Swaps in a nanobody against an ERCC4 domain-containing protein

The nanobody covers a patch of its target, an ERCC4 domain-containing protein, made of a short strand, the helices beside it and nearby loops. The surface mixes hydrophobic side chains with charged ones.

Target sequence: MITVDTREKLPWSVYWPDNTYVVATLSTGDYSNGNILIERKSITDLCNSLGKGKKRFYREIERGFDFLIIEGCKADITTHLKYVNSRMTSQYIMHCLKEIYEDYGIQIIFADDRENAAEIALHILIDYNISPNCL

Starting nanobody: QVQLVESGGGLVQAGGSLRLSCAASGFKYEIDIGYWYRQAPGKEREWVAAITGSGGTTRYADSVKGRFTISRDNAKNTVYLQMNSLKPEDTAVYYCNVLSRETLFLFENYWGQGTQVTVSA

Folding the sequences together gives this model.
């Protein structure tokens, strides 16, 4: 049974069967199955969280979640940063994501779009059959 | 260089069968999830099927359940879609999409260029 956080305005559960989830408040993360916590971010949210919101985002990271699923691709970072005339670079964003993985073990997924992100999350939360984070 | 190549599309009469293949090459890591999507002219792209993990857990859209079977061959790094009892409404360009690690720290989605399936009445 998947828990969808009450604060999600456009939840991935619109793409899921009705009997796969419940809505309830999570202390951290956006989606949970009791063992795995997933944080959802749009490209806009990601860039904001690694810019002005960095202190708040790292506090959230320290509370712990397992996957960061981004509703976009890497090229969308560059497009977004140019659109908002940001001084941040895609290299900075990717460097931060690498550090988040290295320091906290959080797995990073660029899911291309919202529907694909929903399908990936459903797979993780029902089956948890994504390749392990070991080499 | 990462590449996905779909094949197996074509023209078939209603009630017929086709088998699509999605061959992945240049990947450093195993495919974690394989997907099929389709897009008919003038419509939004829609998810059709997913296959996950080396154990082959599968999911299907309601419109294709019982008619389509997704499978994978990990030795060939290939995802398949067996399409049976085809209907004219199955006419679309079929796209392969895979989730795989690009580097140690992130997963990325990769798309093929699509293969046309046309089902005549």
């Amino acid at each position: 049974m998947i828990t969808v956080d009450t604060r999600e305005k456009l939840p991935w559960s619109v793409y899921w069967p009705d009997n796969t989830y419940v809505v309830a408040t999570l202390s951290t993360g956006d989606y949970s199955n009791g063992n795995i916590l997933i944080e959802r971010k749009s490209i806009t949210d990601l860039c904001n969280s690694l810019g002005k919101g960095k202190k708040r985002f790292y506090r959230e990271i320290e509370r712990g979640f397992d996957f960061l699923i981004i509703e976009g691709c890497k090229a969308d970072i560059t497009t977004h940063l140019k659109y908002v005339n940001s001084r941040m670079t895609s290299q900075y964003i990717m460097h931060c994501l690498k550090e988040i993985y290295e320091d906290y073990g959080i797995q990073i997924i660029f899911a291309d779009d919202r529907e694909n992100a929903a399908e990936i999350a459903l797979h993780i939360l029902i089956d948890y059959n994504i390749s392990p984070n070991c080499l | 260089q990462v590449q996905l190549v779909e094949s197996g599309g074509g023209l078939v009469q209603a009630g017929g069968s086709l088998r699509l293949s999605c061959a992945a090459s240049g990947f450093k890591y195993e495919i974690d999830i394989g997907y099929w999507y389709r897009q008919a002219p003038g419509k939004e792209r829609e998810w059709v099927a997913a296959i996950t993990g080396s154990g082959g857990t599968t999911r299907y859209a309601d419109s294709v359940k019982g008619r389509f079977t997704i499978s994978r061959d990990n030795a060939k790094n290939t995802v398949y879609l067996q399409m049976n009892s085809l209907k004219p409404e199955d006419t679309a360009v079929y796209y392969c999409n895979v989730l795989s690690r690009e580097t140690l720290f992130l997963f990325e989605n990769y798309w093929g260029q699509g293969t046309q399936v046309t089902v005549s009445a």

Numbering runs sequentially along each chain, without an antibody scheme. At the start, the binder's CDR3 pairs with the target strand Q107 to F110 and reaches the helix bearing M94 to Y101. CDR1, CDR2 and part of the framework face the target helix from E115 to I126 and its adjoining loops. All structures and changes in binding here are predicted; none is measured.

1. Swapping D to I at position 32 in CDR1 and F to L at position 107 in CDR3 leaves the modelled interaction about the same. I32 rests on target L135, giving up the aspartate's contact with I130 and hydrogen bond to the S131 backbone. L107 loses target Q107 and I130 but keeps I109 and the backbone pairing with I108 and F110. The starting design remains the running best.

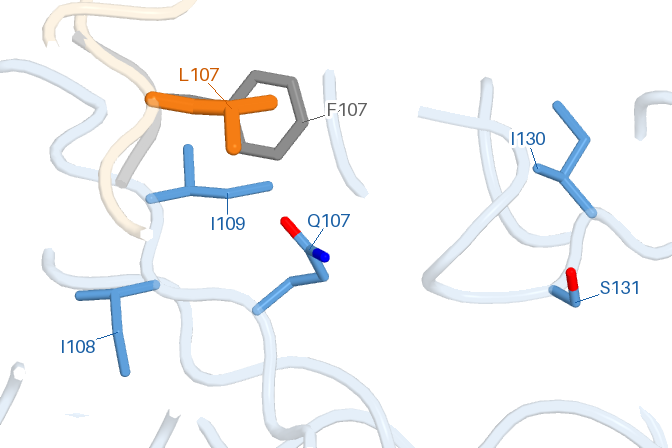
F to L at position 107, with the old side chain gray, the new one orange and target residues including Q107, I108, I109 and I130 blue. Here and below, any dashes link polar atoms that lie close in one sampled model; the text follows the consensus of the predictions, so the two can differ.

2. On its own, D to I at position 32 also makes no clear difference by the score. The aspartate's contacts with target I130 and S131 go, and isoleucine only grazes L135. That hydrogen bond to S131 therefore seems dispensable, but the swap is not kept.

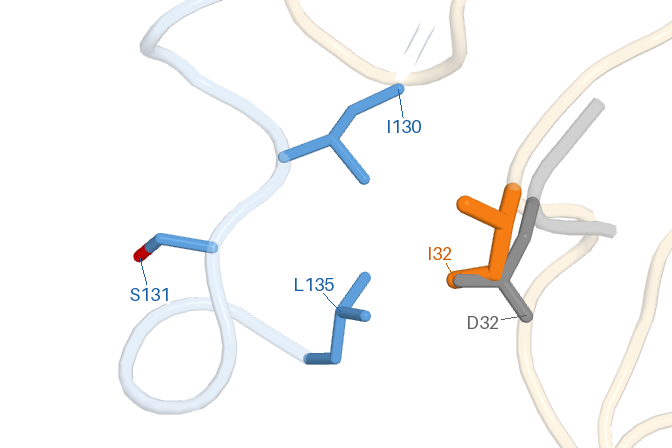
D to I at position 32, near target I130, S131 and L135.

3. With D to Y at position 32 and I to Y at position 33, both in CDR1, the modelled interface improves. Y32 leaves target I130 and S131 for L135, while Y33 keeps target H123 and trades I120 for I124 and L135. Binder Y35 gains a hydrogen bond to target H123. Larger rings may cover this hydrophobic stretch better, though neither swap can be credited alone. This becomes the running best.

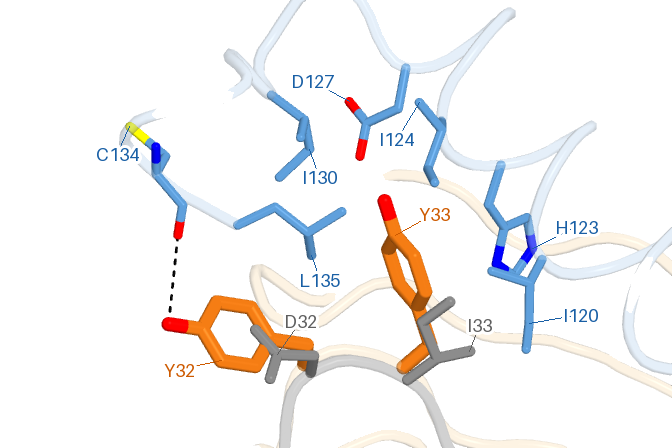
D to Y at position 32 and I to Y at position 33, with target I120, H123, I124, I130 and L135.

4. The candidate with N to W at position 109, in CDR3, is expected to be a far weaker binder and is dropped. The asparagine hydrogen-bonds to the target's F110 backbone and to N116, and lies against A111. The variant cannot be placed reliably, so I can only infer that an indole is too bulky for this polar niche.

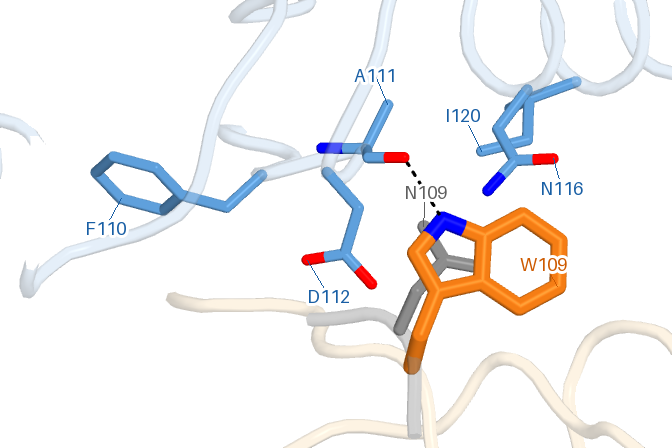
N to W at position 109, with target F110, A111, D112 and N116.

5. Two CDR3 swaps, L to R at position 106 and N to A at position 109, make the modelled interaction much weaker. In the running best, L106 sits against target I108 and F110. Arginine would bring charge to that nonpolar spot, and alanine cannot make the asparagine's side-chain hydrogen bonds. Either could be responsible, and no trustworthy pose emerges. Neither is kept.

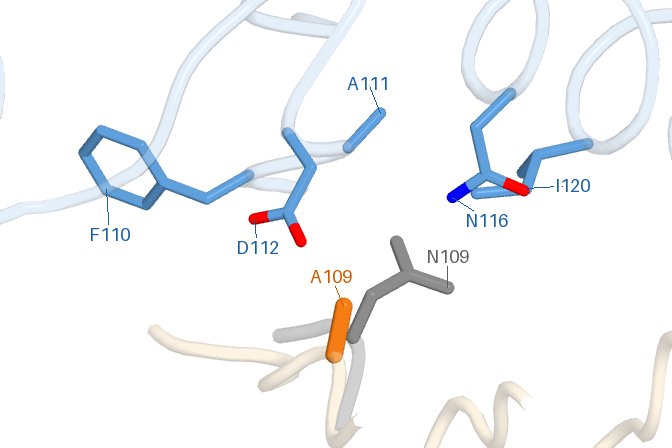
N to A at position 109, laid onto the earlier design's pose, with target F110, A111 and N116.

6. Combining R to K at position 59, in CDR2, with N to W at position 109 is far inferior by the score, and the pair is discarded. Binder R59 forms a salt bridge with target E119 and touches L122. Lysine keeps the charge, but the complex is too uncertain to show its contacts. The tryptophan, judging from candidate 4, could account for the loss by itself.

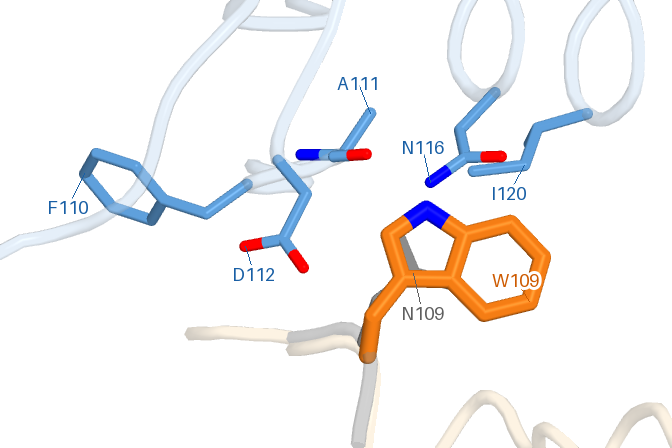
N to W at position 109, beside target F110, A111, N116 and I120.

7. Together, R to I at position 59 and F to W at position 105, in CDR3, are expected to enhance affinity. I59 gives up the salt bridge to target E119 and the contact with L122, leaning on H123 instead. W105 keeps the phenylalanine's seat on target M94, L97, K98 and Y101 and also reaches I108. The larger ring plausibly fills that site better, although this candidate cannot separate the two swaps. Both enter the running best.

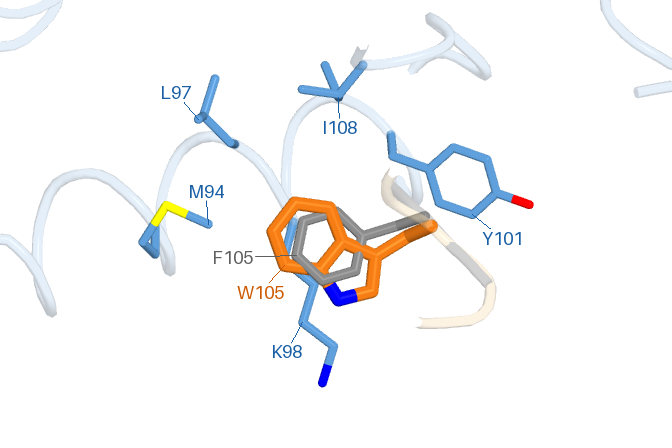
F to W at position 105, among target M94, L97, K98, Y101 and I108.

8. After Y to F at position 33 and N to D at position 109, the modelled interface deteriorates. F33 touches target I120, H123, I124 and I130, where the running best's tyrosine meets only I124. D109 keeps its backbone pairing with target F110 but loses the hydrogen bond to N116 and sits close to D112. Repulsion between the acids may outweigh a new hydrogen bond to the D112 backbone. Both swaps are set aside.

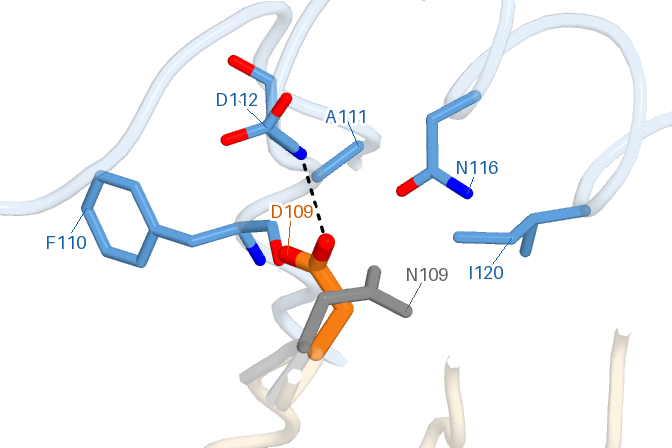
N to D at position 109, with target F110, A111, D112 and N116.

9. Swapping Y to P at position 32 and W to F at position 105 is expected to reduce affinity, so the running best stands. P32 still touches target L135, while F105 holds the helix contacts but no longer reaches target I108. The smaller ring may cost packing, and proline may constrain CDR1; their effects are mixed here.

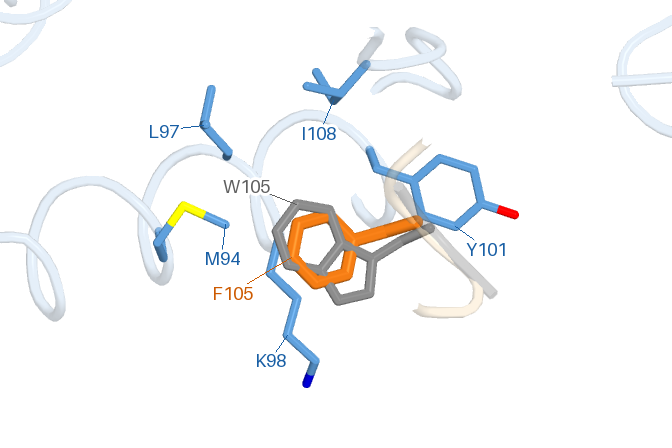
W to F at position 105, with target M94, L97, K98, Y101 and I108.

10. With T to Q at position 57 in CDR2 and L to K at position 99 in CDR3, the modelled interaction gets much weaker. T57 only brushes target I126 and D127, whereas L99 lies against target I109 and I120. Burying a charge between those isoleucines seems the likelier cause, but there is no dependable structure to check. Neither swap goes forward.

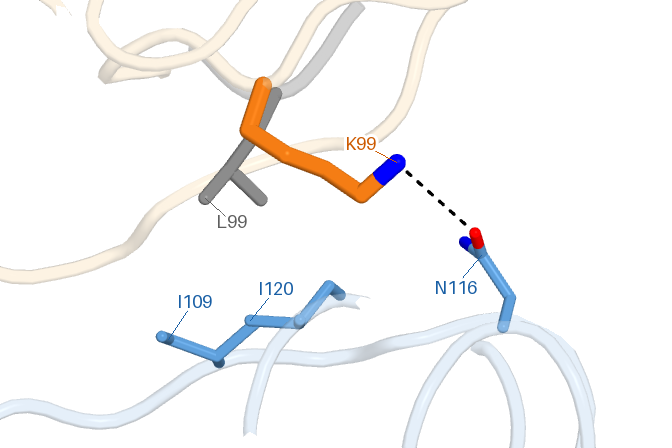
L to K at position 99, near target I109, N116 and I120.

11. A single CDR1 swap, Y to R at position 35, is expected to reduce affinity sharply and is rejected. The tyrosine rests on target I120, and the arginine variant finds no convincing placement. Target E119 is nearby, yet this position seems to suit an uncharged side chain better.

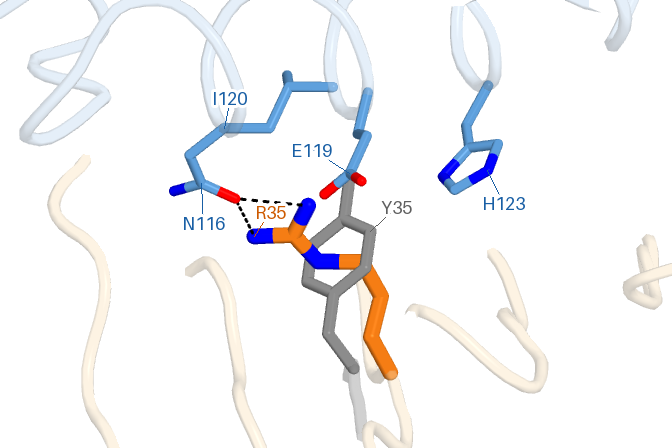
Y to R at position 35, with target N116, E119, I120 and H123.

12. Tried alone, F to L at position 107 is roughly level by the score, and the phenylalanine stays. Leucine preserves the backbone hydrogen bonds to target I108 and F110 and the packing on I109, and adds Q107. Elsewhere, binder E102 loses its salt bridge to target K74. The strand pairing probably matters more here than the ring does.

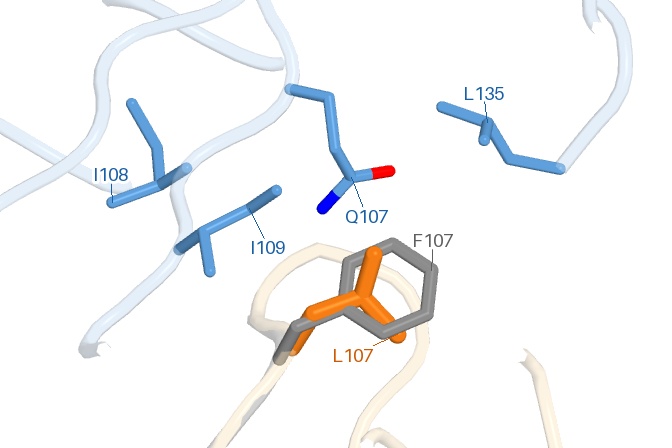
F to L at position 107, beside target Q107, I108, I109 and L135.

13. The candidate carrying Y to N at position 33 and I to T at position 51, in CDR2, is expected to be a weaker binder and is not retained. N33 loses the tyrosine's packing on target I124 and scarcely reaches H123, which suggests a cost in nonpolar contact. Position 51 has no consistent target contact with either side chain, so any effect there is presumably indirect.

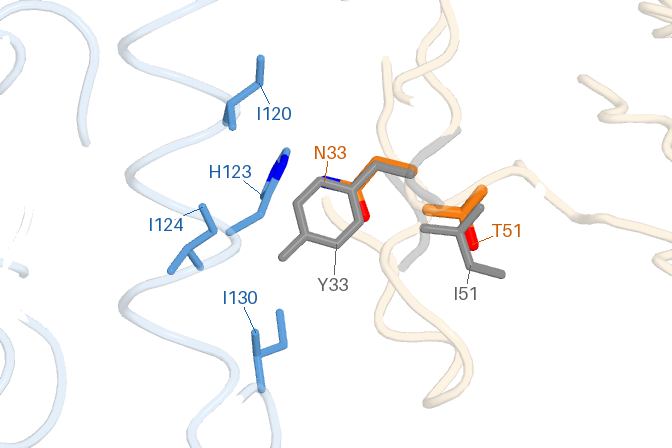
Y to N at position 33 and I to T at position 51, with target I120, H123, I124 and I130.

14. On swapping Y to L at position 35, the modelled interaction gets stronger, giving a new running best. The residue's own contacts do not explain this: leucine loses target I120 and only skims N116 and E119. Binder Y37 gains packing on target E115 and N116, and binder I59 on target L122, although binder N109 loses its backbone pairing with target F110. Perhaps a smaller nonpolar side chain lets its neighbours settle onto the helix.

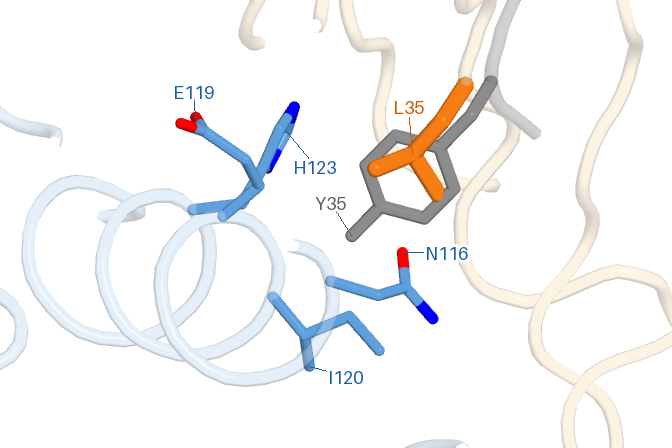
Y to L at position 35, with target N116, E119, I120 and H123.

15. By itself, W to F at position 105 is inferior by the score, so tryptophan stays. Both rings touch target M94, L97, K98 and Y101, and the only contact lost is the salt bridge from binder E108 to target K74. This isolates a preference for tryptophan, possibly because its broader face covers the same residues more fully.

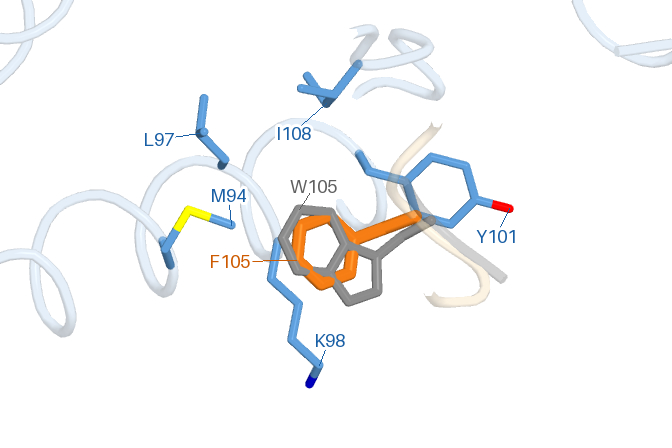
W to F at position 105, against target M94, L97, K98 and Y101.

16. Pairing T to H at position 52, in CDR2, with F to Y at position 107 leaves expected affinity essentially unchanged. H52 exchanges the threonine's contacts with target H123 and packing on D127 for a hydrogen bond to D127 and packing on I130. Y107 keeps the strand pairing and target I109 and L135, adding Q107. The gains and losses may cancel, and neither swap is adopted.

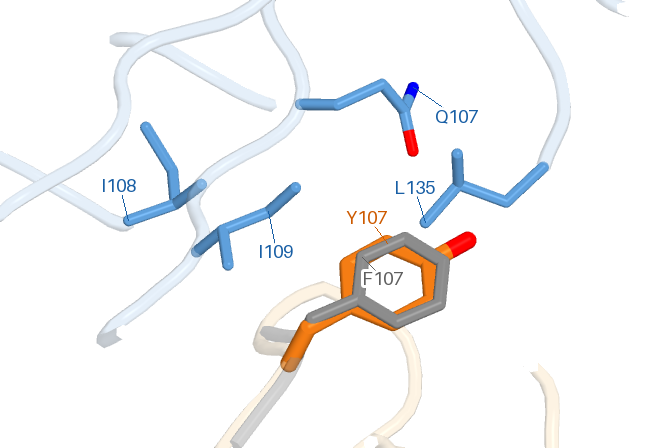
F to Y at position 107, with target Q107, I108, I109 and L135.

17. With Y to I at position 33, which restores the starting residue, the modelled interface improves. Isoleucine keeps target I120 and H123 and releases I124, which binder Y32 picks up. Binder R101 and E108 gain packing on target L135 and F110, respectively. A compact hydrophobic residue may leave the neighbouring ring more room in this version of the loop. This candidate becomes the running best.

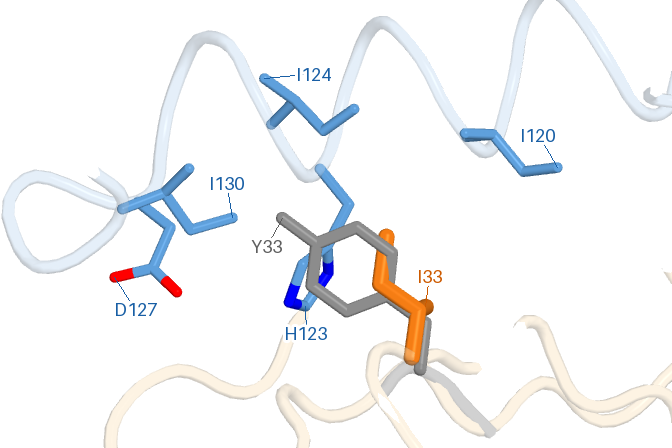
Y to I at position 33, with target I120, H123, I124, D127 and I130.

18. Swapping L to P at position 104, in CDR3, has no appreciable effect on the modelled interaction. Either residue makes only glancing contact with target Y101, so the side chain probably contributes little. Binder T52 loses its packing on target D127. The leucine is retained.

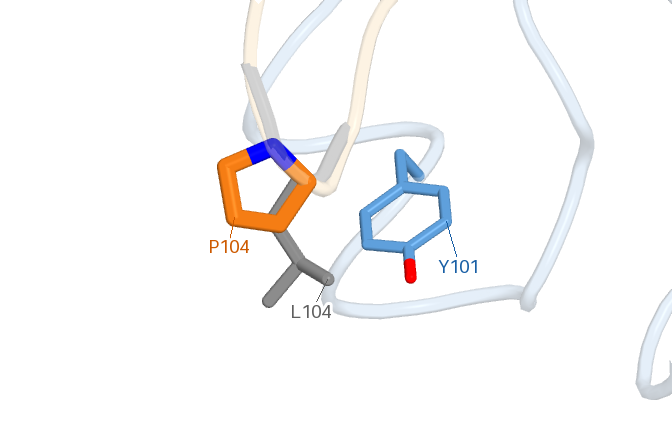
L to P at position 104, beside target Y101.

The overall best is candidate 17, which has a confidently predicted interface and is expected to be a far stronger binder than the start. It carries D to Y at position 32, Y to L at position 35, R to I at position 59 and F to W at position 105.

Final nanobody: QVQLVESGGGLVQAGGSLRLSCAASGFKYEIYIGLWYRQAPGKEREWVAAITGSGGTTIYADSVKGRFTISRDNAKNTVYLQMNSLKPEDTAVYYCNVLSRETLWLFENYWGQGTQVTVSA

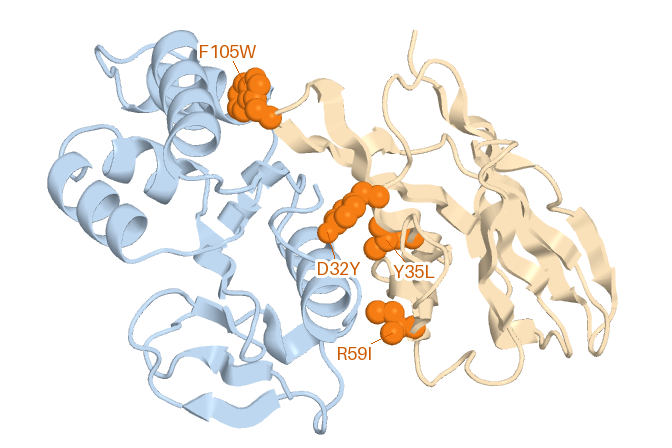
The whole final complex, with the target pale blue, the binder pale orange and the side chains that differ from the start as orange spheres.

The predictions favor a binder whose CDR3 pairs with the target strand and surrounds it with hydrophobic side chains. Binder position 107 supplies the backbone hydrogen bonds and tolerates F, L or, in a paired swap, Y. Leucines at binder positions 99 and 106 cover target I108, I109, F110 and I120, and W is preferred to F at position 105, against the M94 to Y101 helix. Binder N109, with its hydrogen bonds to target F110 and N116, is best left alone. Salt bridges from binder R45 to target D113 and E115, and from binder E102 and E108 to target K74, complete the site, though no swap tests them.

Along the target's E115 to I126 helix and the loop beyond, the predictions favor compact nonpolar residues at binder positions 33 and 35. Binder Y32 and I59 add packing there, although each arrives with another swap and its separate worth is uncertain. The clearest things to avoid are tryptophan at 109 and arginine at 35. Paired swaps also argue, less directly, against positive charge at 99 or 106, alanine or aspartate at 109, proline at 32 and asparagine at 33.